# Edit by edit: a minibinder for bL25

The target is the large ribosomal subunit protein bL25 from Myxococcota.

Target sequence: MELSKVSATARATKGKGPARRLRASGQIPAVTYGKGRAARSLAVSPEQVADVLQSERGVNSVIELEVDGKEKLNVLIGEYQYHPVTRRLLHADFIEVDLNDPVEVKVPLELTGKAQGVVMGGKLQQVFLEVPVRCVPTKIPTKILHDVTELQIEQQVSAADLKLPEGVEILLPPKKTLATIATDRRAKSAEDEGAEDEKKKK

Starting binder: GEEELDEAIEAFEELYQRYLEYQEELGEPKYDEEAGRRMARRLLRHLGIEVSEEEFERFMRRARRIMRRALEEYLEDQ

Modelled complex:
């Protein structure tokens, strides 16, 4: 499997002036850290990181981080921030990982098919857009697919119902609801309140 | 253990200094307890360190000292 690549330069200086000069030169601040690894301040290309974030695996991409042209680290993206107005990437932090040790990540859950419950007038409500899983970094799936075609009104998709790729363990209780087909939450609330059939509180 | 928390506090210091640089890009850096707590929880989770609430609050006492010192030094160098 080919890893995404990001180049980094080690930094010794921090603070207001150095960070402004760094960004003026087209780089952004970053930090790497990891279990049993010393934390380090780095400078990285925002374009390279943005390309990874826009890739199929996004934040779950395994990155080969090359520091100062000689040291290579395997990392995952830990945190990143875009400027809220200019939409420029302001920083990214990396978690150093061992490709043989499992990690815990959130993987997108995509429901496929048109549920019979929706055809019959229910509303599909997806409680979890992402599910937490444990697997080695190279086996992190891009997404988890679940077909809901046969899902009826008032039925649920639970964590136990998911078909997971080999080597991937879901970190939710087996009965945890991931999605449901609801009829009408407003109508249920009105019934619970009793005589709200009339449009009270004139 | 305590050795893992010592390692975590060193990483927290690096992350918090980077956070101050981020804050300055958006405005004036200021003390933000909730951001510090979120950063600490995320850091401990990423390092695989499970802590009780008591252990987390002990970690946060150390982290707060770092946060205050780093902010003061950052503002003085401006």
């Amino acid at each position: 499997m080919e890893l995404s690549k990001v180049s980094a330069t080690a930094r010794a200086t921090k603070g207001k002036g150095p960070a402004r000069r760094l960004r003026a030169s087209g780089q952004i601040p970053a930090v790497t850290y990891g279990k049993g690894r010393a934390a380090r301040s780095l400078a990285v290309s925002p374009e390279q990181v943005a390309d990874v974030l826009q890739s199929e695996r996004g934040v779950n991409s395994v990155i080969e981080l090359e520091v100062d042209g000689k040291e290579k680290l395997n990392v995952l993206i830990g945190e990143y921030q875009y400027h809220p107005v200019t939409r420029r990437l302001l920083h990214a932090d990396f978690i150093e990982v061992d490709l043989n040790d499992p990690v815990e990540v959130k993987v997108p859950l995509e429901l496929t098919g048109k549920a019979q419950g929706v055809v019959m007038g229910g509303k599909l409500q997806q409680v979890f857009l992402e599910v937490p899983v444990r697997c080695v970094p190279t086996k992190i799936p891009t997404k988890i697919l679940h077909d809901v075609t046969e899902l009826q009104i008032e039925q649920q998709v639970s964590a136990a119902d998911l078909k997971l790729p080999e080597g991937v363990e879901i970190l939710l209780p087996p009965k945890k609801t991931l999605a449901t087909i609801a009829t009408d939450r407003r109508a249920k609330s009105a019934e619970d309140e009793g005589a709200e059939d009339e449009k009270k509180k004139k | 253990g305590e050795e893992e928390l010592d390692e975590a506090i060193e990483a927290f210091e690096e992350l918090y200094q980077r956070y101050l640089e981020y804050q300055e890009e958006l405005g004036e850096p200021k003390y933000d307890e909730e951001a510090g707590r979120r950063m600490a929880r995320r850091l401990l989770r990423h390092l695989g360190i499970e802590v009780s609430e008591e252990e987390f609050e002990r970690f946060m006492r150390r982290a707060r000292r770092i946060m205050r010192r780093a902010l003061e030094e950052y503002l003085e160098d401006q």

Every structure and every effect described here was computed, with effects judged by scoring the modelled interface, and nothing was measured in an experiment.

## 1. E24Q and E25H

Problem: Both edits fall on the binder's first helix. E24 packs on the target's K16 and forms a salt bridge with R20, while E25 packs on R23 and L90 and forms a salt bridge with R23. Rate E24Q with E25H as a modification to the binder's predicted binding.

Solution: Harmful, most likely, and by a wide margin. Q24 only grazes the target. H25 keeps a hydrogen bond to R23 and packs on R23, H83 and L90. Further up the helix, E7 loses its contacts with G36 and R37. The likely reason is charge: two acids disappear in front of a basic patch. The starting design stays the reference.

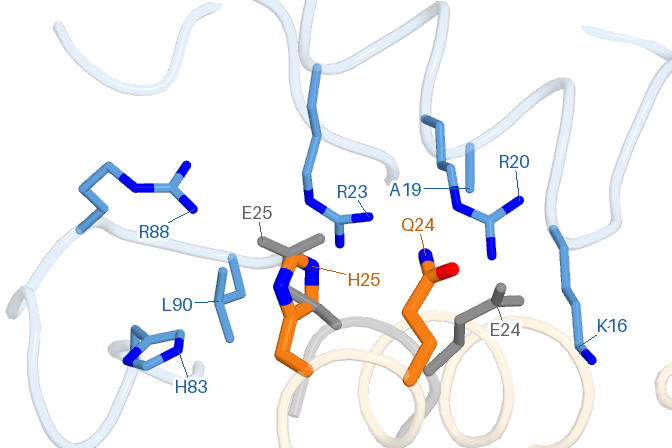
Close-up of E24Q and E25H near the target's K16, R20, R23 and L90, with the old side chains gray, the new ones orange and the target blue. Throughout, dashed lines are the polar contacts of just the one model drawn; the text goes by what most predictions agree on, which may be fewer bonds.

## 2. L15R and R18F

Problem: On the first helix, L15 packs on the target's V31, Y33 and D93. R18 packs on P29, V31, H91 and D93, with a hydrogen bond to H91 and a salt bridge to D93. Can the L15R and R18F variant out-bind the reference in the model?

Solution: No, it is predicted to fall far short. Neither new side chain is placed with any confidence, so there are no new contacts to read. Phenylalanine has no charge to pair with D93, which probably contributes. The reference is unchanged.

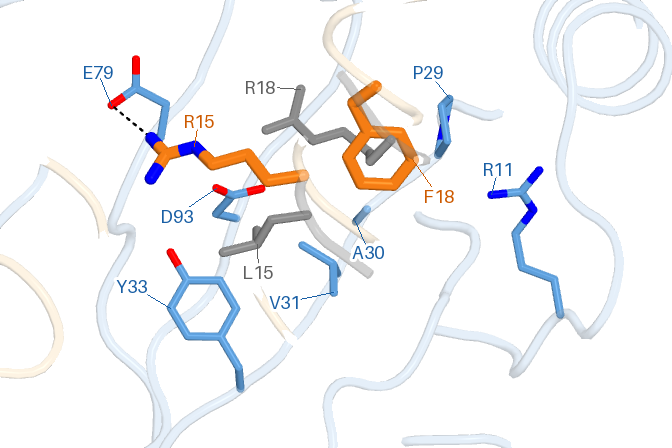
Close-up of L15R and R18F near the target's P29, V31, Y33 and D93.

## 3. E21G and H46Y

Problem: E21, on the first helix, forms a salt bridge with the target's R11, hydrogen-bonds to the backbone of G15 and packs on A19. H46, on the second helix, hydrogen-bonds to Y33 and packs on Y33, G78 and I95. We are deciding which designs to keep: should this variant bind the target worse than the reference?

Solution: Yes, worse than the reference, by prediction. G21 merely brushes R23, and Y46 still packs on Y33 and I95 but loses the hydrogen bond. Nearby, E14 gives up its salt bridge with K14. Glycine has no side chain to pair with R11, a plausible cause, though H46Y may share the blame. The reference stays.

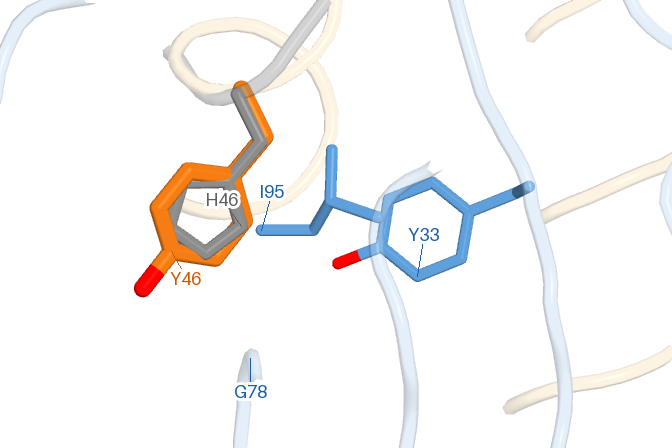
Close-up of H46Y near the target's Y33, G78 and I95.

## 4. Y74W and D77S

Problem: Y74, on the third helix, packs on the target's G15 and K16. D77, in the loop just after it, has no steady contact. Give me a call on Y74W with D77S: keep, cut, or indifferent?

Solution: Keep; predicted binding improves. W74 packs on the same two residues, and S77 gains a hydrogen bond to the backbone of K16, while E21 loses its bond to the backbone of G15. Tryptophan's larger aromatic surface may help, but the round cannot separate it from the serine. Both edits carry forward, and this design becomes the reference.

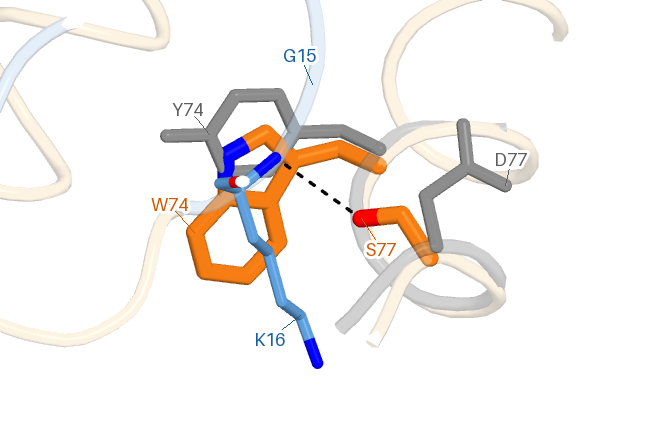
Close-up of Y74W and D77S near the target's G15 and K16.

## 5. E14G and E24V

Problem: E14, on the first helix, forms a salt bridge with the target's K14, packs on V31 and A39, and hydrogen-bonds to S41. In the current reference, E24 hydrogen-bonds to the backbone of G17 and packs on R20. Rate E14G with E24V as a modification to predicted binding.

Solution: Harmful, most likely, and severely so. G14 only skims V31, and V24 finds no steady partner. W74 also loses G15, and S77 its hydrogen bond to K16. Glycine offers no side chain to cover V31 and A39, which probably matters, though E24V came along with it. The reference holds.

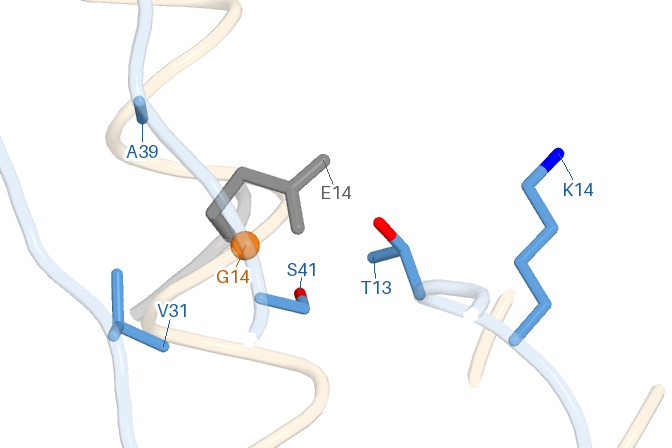
Close-up of E14G near the target's K14, V31, A39 and S41.

## 6. E7K and L15M

Problem: E7, near the start of the first helix, hydrogen-bonds to the backbone of the target's G36. L15 packs on V31, Y33 and D93. Can the E7K and L15M variant out-bind the reference in the model?

Solution: No, it is expected to fall short. K7 makes no steady contact, and M15 keeps only Y33. R42 gains a salt bridge with D93 and R18 packs on A30, but E14 loses V31 and Y22 loses H91. Methionine's longer, more flexible chain may cover this nonpolar spot less well than leucine, though E7K could also contribute. The reference stays.

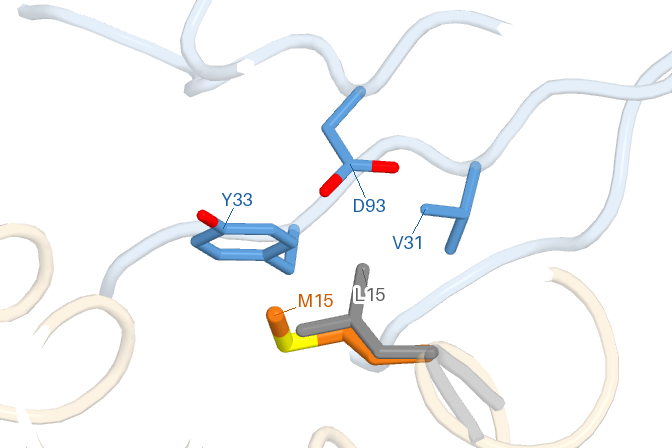
Close-up of L15M near the target's V31, Y33 and D93.

## 7. E4A and E14W

Problem: E4, at the start of the first helix, only grazes the target's K35. E14 has its salt bridge with K14, its packing on V31 and A39, and its hydrogen bond to S41. We are deciding which designs to keep: should this variant bind worse than the reference?

Solution: No, about the same as the reference, by prediction. A4 touches nothing steadily. W14 packs on A12, K14, V31, A39 and S41, and neighboring E13 picks up a salt bridge with K14. Tryptophan's broad surface perhaps offsets the lost charge. With no gain, the reference is kept.

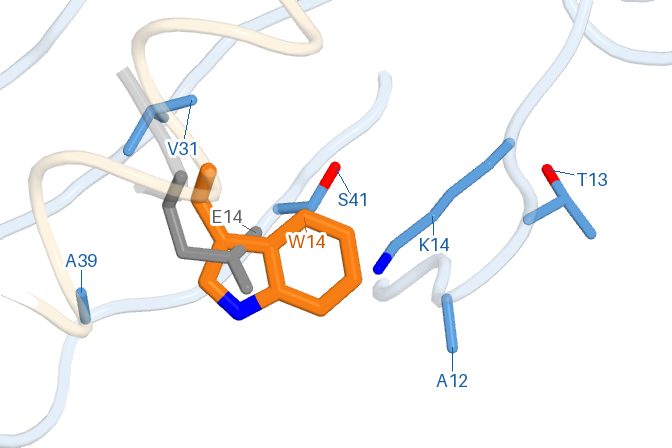
Close-up of E14W near the target's A12, K14, V31, A39 and S41.

## 8. E14D, E24T and L75W

Problem: E14 and E24 have the contacts described in round 5. L75, on the third helix, barely meets the target's K16. Give me a call on this triple edit: keep, cut, or indifferent?

Solution: Cut; predicted binding worsens greatly. D14 packs on T13 and A39 but loses K14, V31 and S41. T24 and W75 make no steady contact. Q17 loses K14, W74 loses G15, and S77 loses its hydrogen bond to K16. Aspartate is shorter than glutamate, which may explain the reach lost at position 14, but three edits share the result. The reference stands.

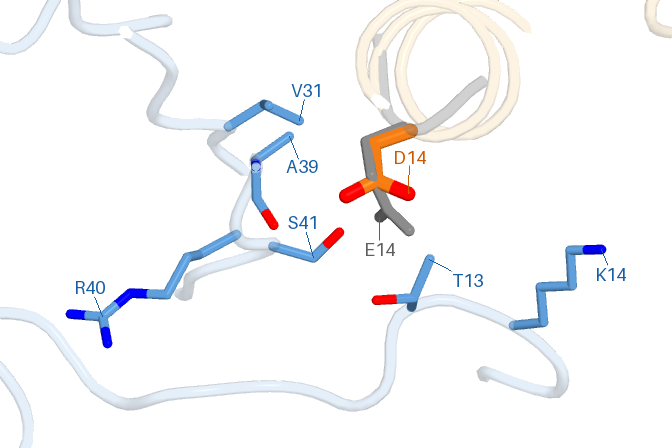
Close-up of E14D near the target's T13, K14, V31, A39 and S41.

## 9. Q17E and H46F

Problem: Q17, on the first helix, packs on the target's K14. H46, on the second, hydrogen-bonds to Y33 and packs on Y33, G78 and I95. Rate Q17E with H46F as a modification to predicted binding.

Solution: Harmful, most likely, by a large margin. E17 finds no steady partner, even with K14 nearby. F46 still packs on Y33 and I95. E14 loses S41, W74 loses G15, and S77 loses K16. Phenylalanine's side chain cannot hydrogen-bond to Y33, one probable cost, though the contacts don't say which edit hurts more. The reference is unchanged.

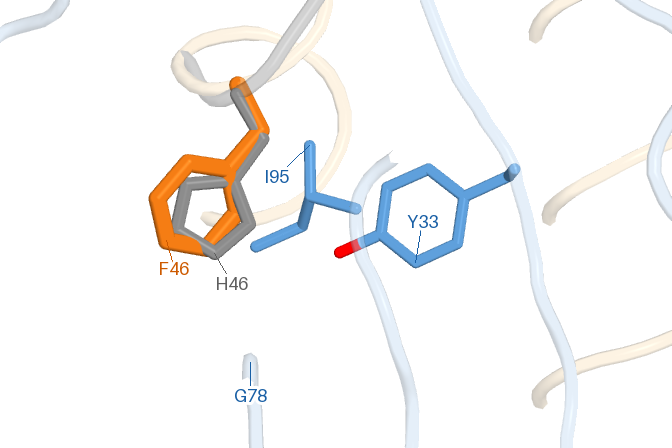
Close-up of H46F near the target's Y33, G78 and I95.

## 10. E21Q and L43W

Problem: E21 now has a salt bridge with the target's R11 and packs on A19 and P29. L43, on the second helix, packs on Y33. Can the E21Q and L43W variant out-bind the reference in the model?

Solution: No, it is predicted to fall far short. Q21 hydrogen-bonds to R11 and packs on A19, and W43 still packs on Y33. E4 gains a salt bridge with K35, but E14 loses V31, and L15 loses both V31 and Y33. Neutral glutamine cannot form the salt bridge to R11, a likely cost, though L43W is not cleared. The reference stays.

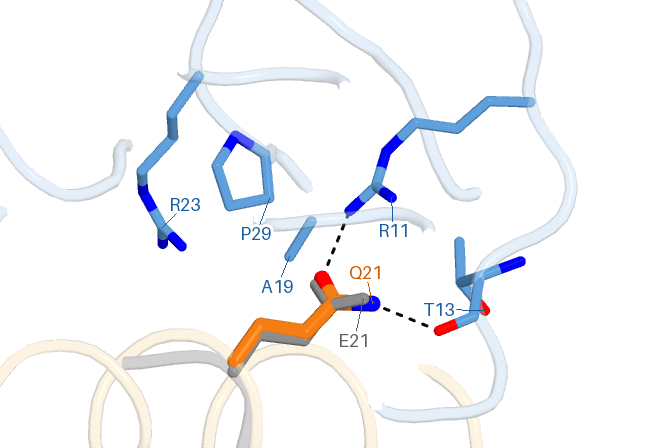
Close-up of E21Q near the target's R11, A19, R23 and P29.

## 11. E14L and H46N

Problem: E14 pairs with the target's K14, packs on V31 and A39, and hydrogen-bonds to S41. H46 hydrogen-bonds to Y33 and packs on Y33, G78 and I95. We are deciding which designs to keep: should this variant bind worse than the reference?

Solution: No, it should bind better, by prediction. L14 gives up the polar contacts and packs on V31, A39 and R40. N46 keeps the hydrogen bond to Y33 and the packing on Y33 and I95. Leucine probably suits nonpolar V31 and A39, though the asparagine could also be helping. Both edits carry forward into a new reference.

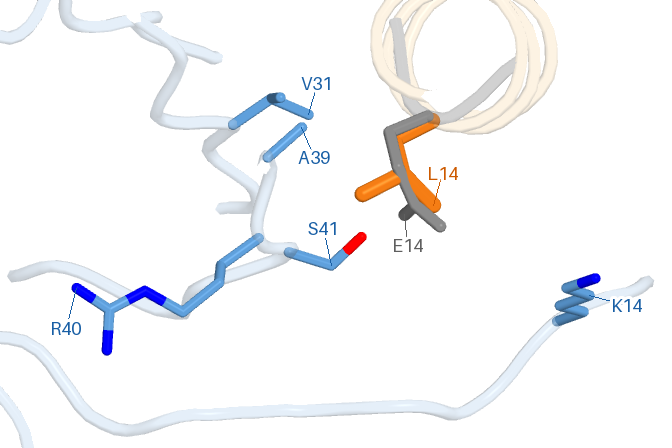
Close-up of E14L near the target's K14, V31, A39, R40 and S41.

## 12. A11Y and L75D

Problem: A11, on the first helix, packs on the target's Y33. L75, on the third, only grazes K16. Give me a call on A11Y with L75D: keep, cut, or indifferent?

Solution: Cut; predicted binding worsens. Y11 packs on Y33 and A39, and its side chain hydrogen-bonds to the backbone of G34 and R37. The backbone at D75 bonds to K16, and new backbone bonds link E25 to H83 and Q78 to G17. Yet L14 loses V31 and L15 loses D93. The bulkier tyrosine may disturb these neighbors, but that is a guess. The reference remains.

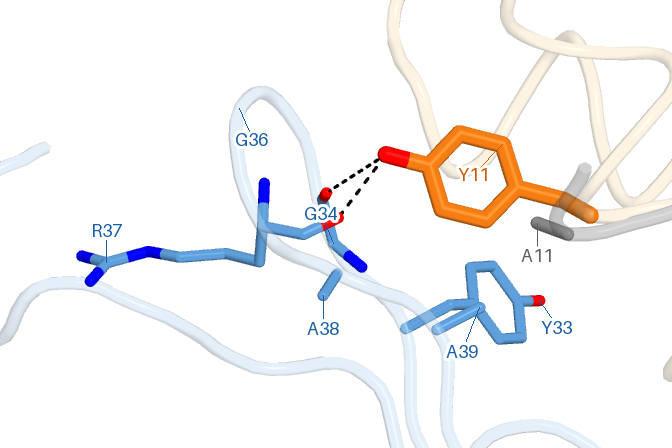
Close-up of A11Y near the target's Y33, G34, R37 and A39.

## 13. E7Q, E76A and Q78D

Problem: E7 now only brushes the target's G36. E76, on the third helix, and Q78, in the loop after it, have no steady contact. Rate this triple edit as a modification to predicted binding.

Solution: Beneficial, most likely. Q7 still just brushes G36, and A76 touches nothing. D78 gains a hydrogen bond to G17, backbone to backbone, while A11 loses Y33 and E21 loses A19. The contacts explain little of the gain, and no single edit can be credited. All three carry forward, giving a new reference.

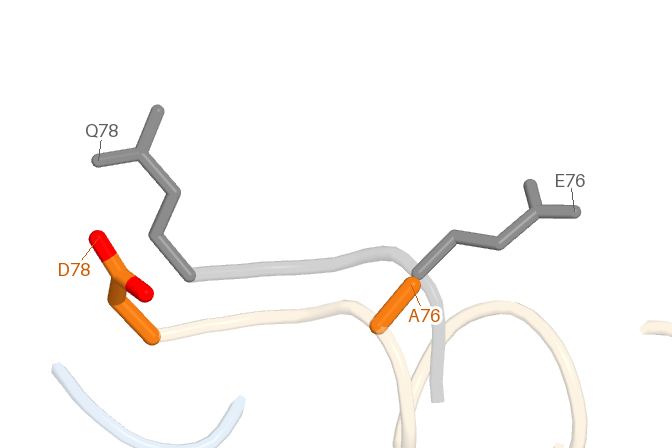
Close-up of E76A and Q78D, with no target residue close enough to be drawn.

## 14. N46H, W74Y and S77D

Problem: N46 hydrogen-bonds to the target's Y33 and packs on Y33 and I95. W74 packs on G15 and K16, and S77 hydrogen-bonds to the backbone of K16. All three edits restore the starting residues. Can this variant out-bind the reference in the model?

Solution: No, it is expected to fall short. H46 and Y74 repeat the contacts of the residues they replace, and D77 keeps its bond to K16 while also packing on G15. E21 regains A19, but D78 loses its backbone bond to G17. These small shifts don't clearly explain the drop. The reference stays.

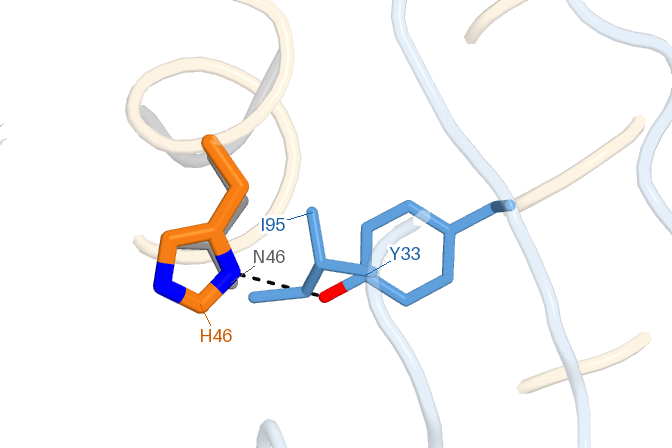
Close-up of N46H near the target's Y33 and I95.

## 15. E24Y, E25P and L26V

Problem: At the end of the first helix, E24 packs on the target's K16, E25 packs on R23 and L90 with a salt bridge to R23, and L26 packs on H83 and P84. We are deciding which designs to keep: should this variant bind worse than the reference?

Solution: Yes, worse than the reference, by prediction. Y24 packs on K16 and hydrogen-bonds to R20, P25 packs only on R23, and V26 just grazes H83. E28 gains a salt bridge with K16, while D78 loses G17 and R18 no longer packs on D93. Losing both acids beside a basic patch is a likely factor, among three edits. The reference holds.

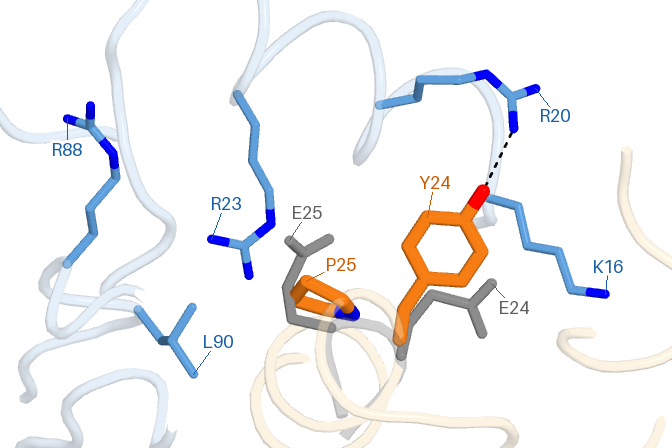
Close-up of E24Y and E25P near the target's K16, R20, R23 and L90.

## 16. R18K, E24D and E25V

Problem: R18 packs on the target's P29, V31, H91 and D93, with a hydrogen bond to H91 and a salt bridge to D93. E24 packs on K16, and E25 packs on R23 and L90 with a salt bridge to R23. Give me a call on this triple edit: keep, cut, or indifferent?

Solution: Indifferent; predicted binding is flat. K18 keeps the bonds to H91 and D93 and packs on P29, A30, V31 and H91. V25 still packs on R23 and L90, and D24 now forms the salt bridge with R23. The charges are largely preserved, which may be why little changes. The reference is kept.

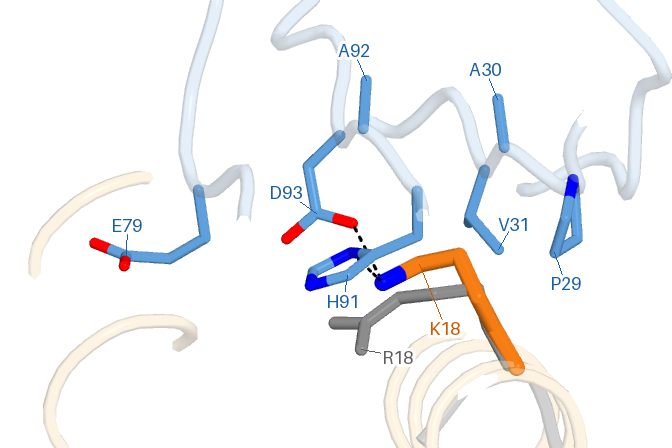
Close-up of R18K near the target's P29, V31, H91 and D93.

## 17. Q7N, L26N and L75T

Problem: Q7 brushes the target's G36, L26 packs on H83 and P84, and the backbone at L75 hydrogen-bonds to K16. Rate this triple edit as a modification to predicted binding.

Solution: Harmful, most likely, and strongly. N7 and N26 make no steady contact, and T75 only grazes K16. E21 regains A19, but E25 loses L90, R18 no longer packs on D93, and D78 loses G17. Polar asparagine is probably a poor stand-in for leucine's nonpolar packing, though the other edits may add to the loss. The reference stands.

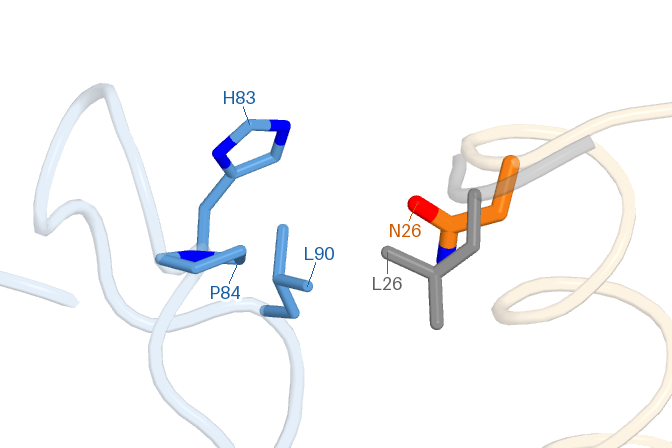
Close-up of L26N near the target's H83, P84 and L90.

## 18. A11L, L15Y and E21L

Problem: A11 grazes the target's Y33 and A39. L15 packs on V31, Y33 and D93. E21 has a salt bridge with R11, packs on P29, and bonds to R23 through its backbone. Can this variant out-bind the reference in the model?

Solution: No, it is predicted to fall far short. L11 packs on Y33 and A39, but Y15 keeps only D93, with a hydrogen bond, and L21 packs on A19 alone. E24 gains a salt bridge with R23 and W74 packs on A19, while R18 loses V31 and D93, and Y22 loses Q81. Leucine cannot pair with R11, one likely cost among three edits. The reference is unchanged.

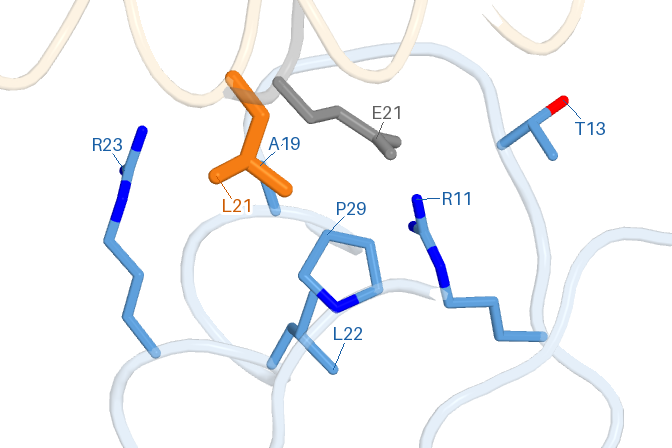
Close-up of E21L near the target's R11, A19, R23 and P29.

## The best design

The reference from round 13 is the overall best, predicted to bind far better than the start. It carries E7Q, E14L, H46N, Y74W, E76A, D77S and Q78D.

Final binder: GEEELDQAIEAFELLYQRYLEYQEELGEPKYDEEAGRRMARRLLRNLGIEVSEEEFERFMRRARRIMRRALEEWLASD

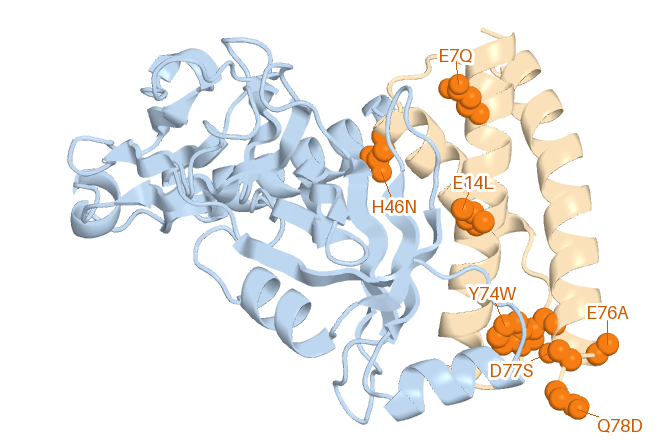
The whole final complex, with the target pale blue, the binder pale orange and the side chains that differ from the start shown as orange spheres.

## What this target wants from a binder

The predictions favor a first helix that matches nonpolar side chains to the target's strands and acids to its basic patch. Position 15 favors leucine: arginine, methionine and tyrosine all came in losing rounds. Position 14 favors leucine over glutamate, tolerates tryptophan, and did poorly in rounds with glycine or aspartate. Position 26 appears to want a nonpolar side chain large enough to reach H83 and P84.

Charge matters around these. Position 18 favors a positive side chain facing D93, with arginine and lysine looking interchangeable. Position 21 favors glutamate opposite R11, since every round that replaced it lost. At 24 and 25, keeping an acid seems wise: rounds that removed both lost, while aspartate at 24 with valine at 25 held level.

On the second helix, position 46 favors a side chain that hydrogen-bonds to Y33, and asparagine serves in the best design. On the third, tryptophan at 74 and serine at 77 look favorable near G15 and K16, though they were never tested apart.

What to avoid is glycine where a side chain does the work, loss of the acids facing R11 and R23, and polar replacements at the nonpolar contacts. New contacts alone are no guarantee, as A11Y shows. Most edits came in groups, so these remain leanings, not rules.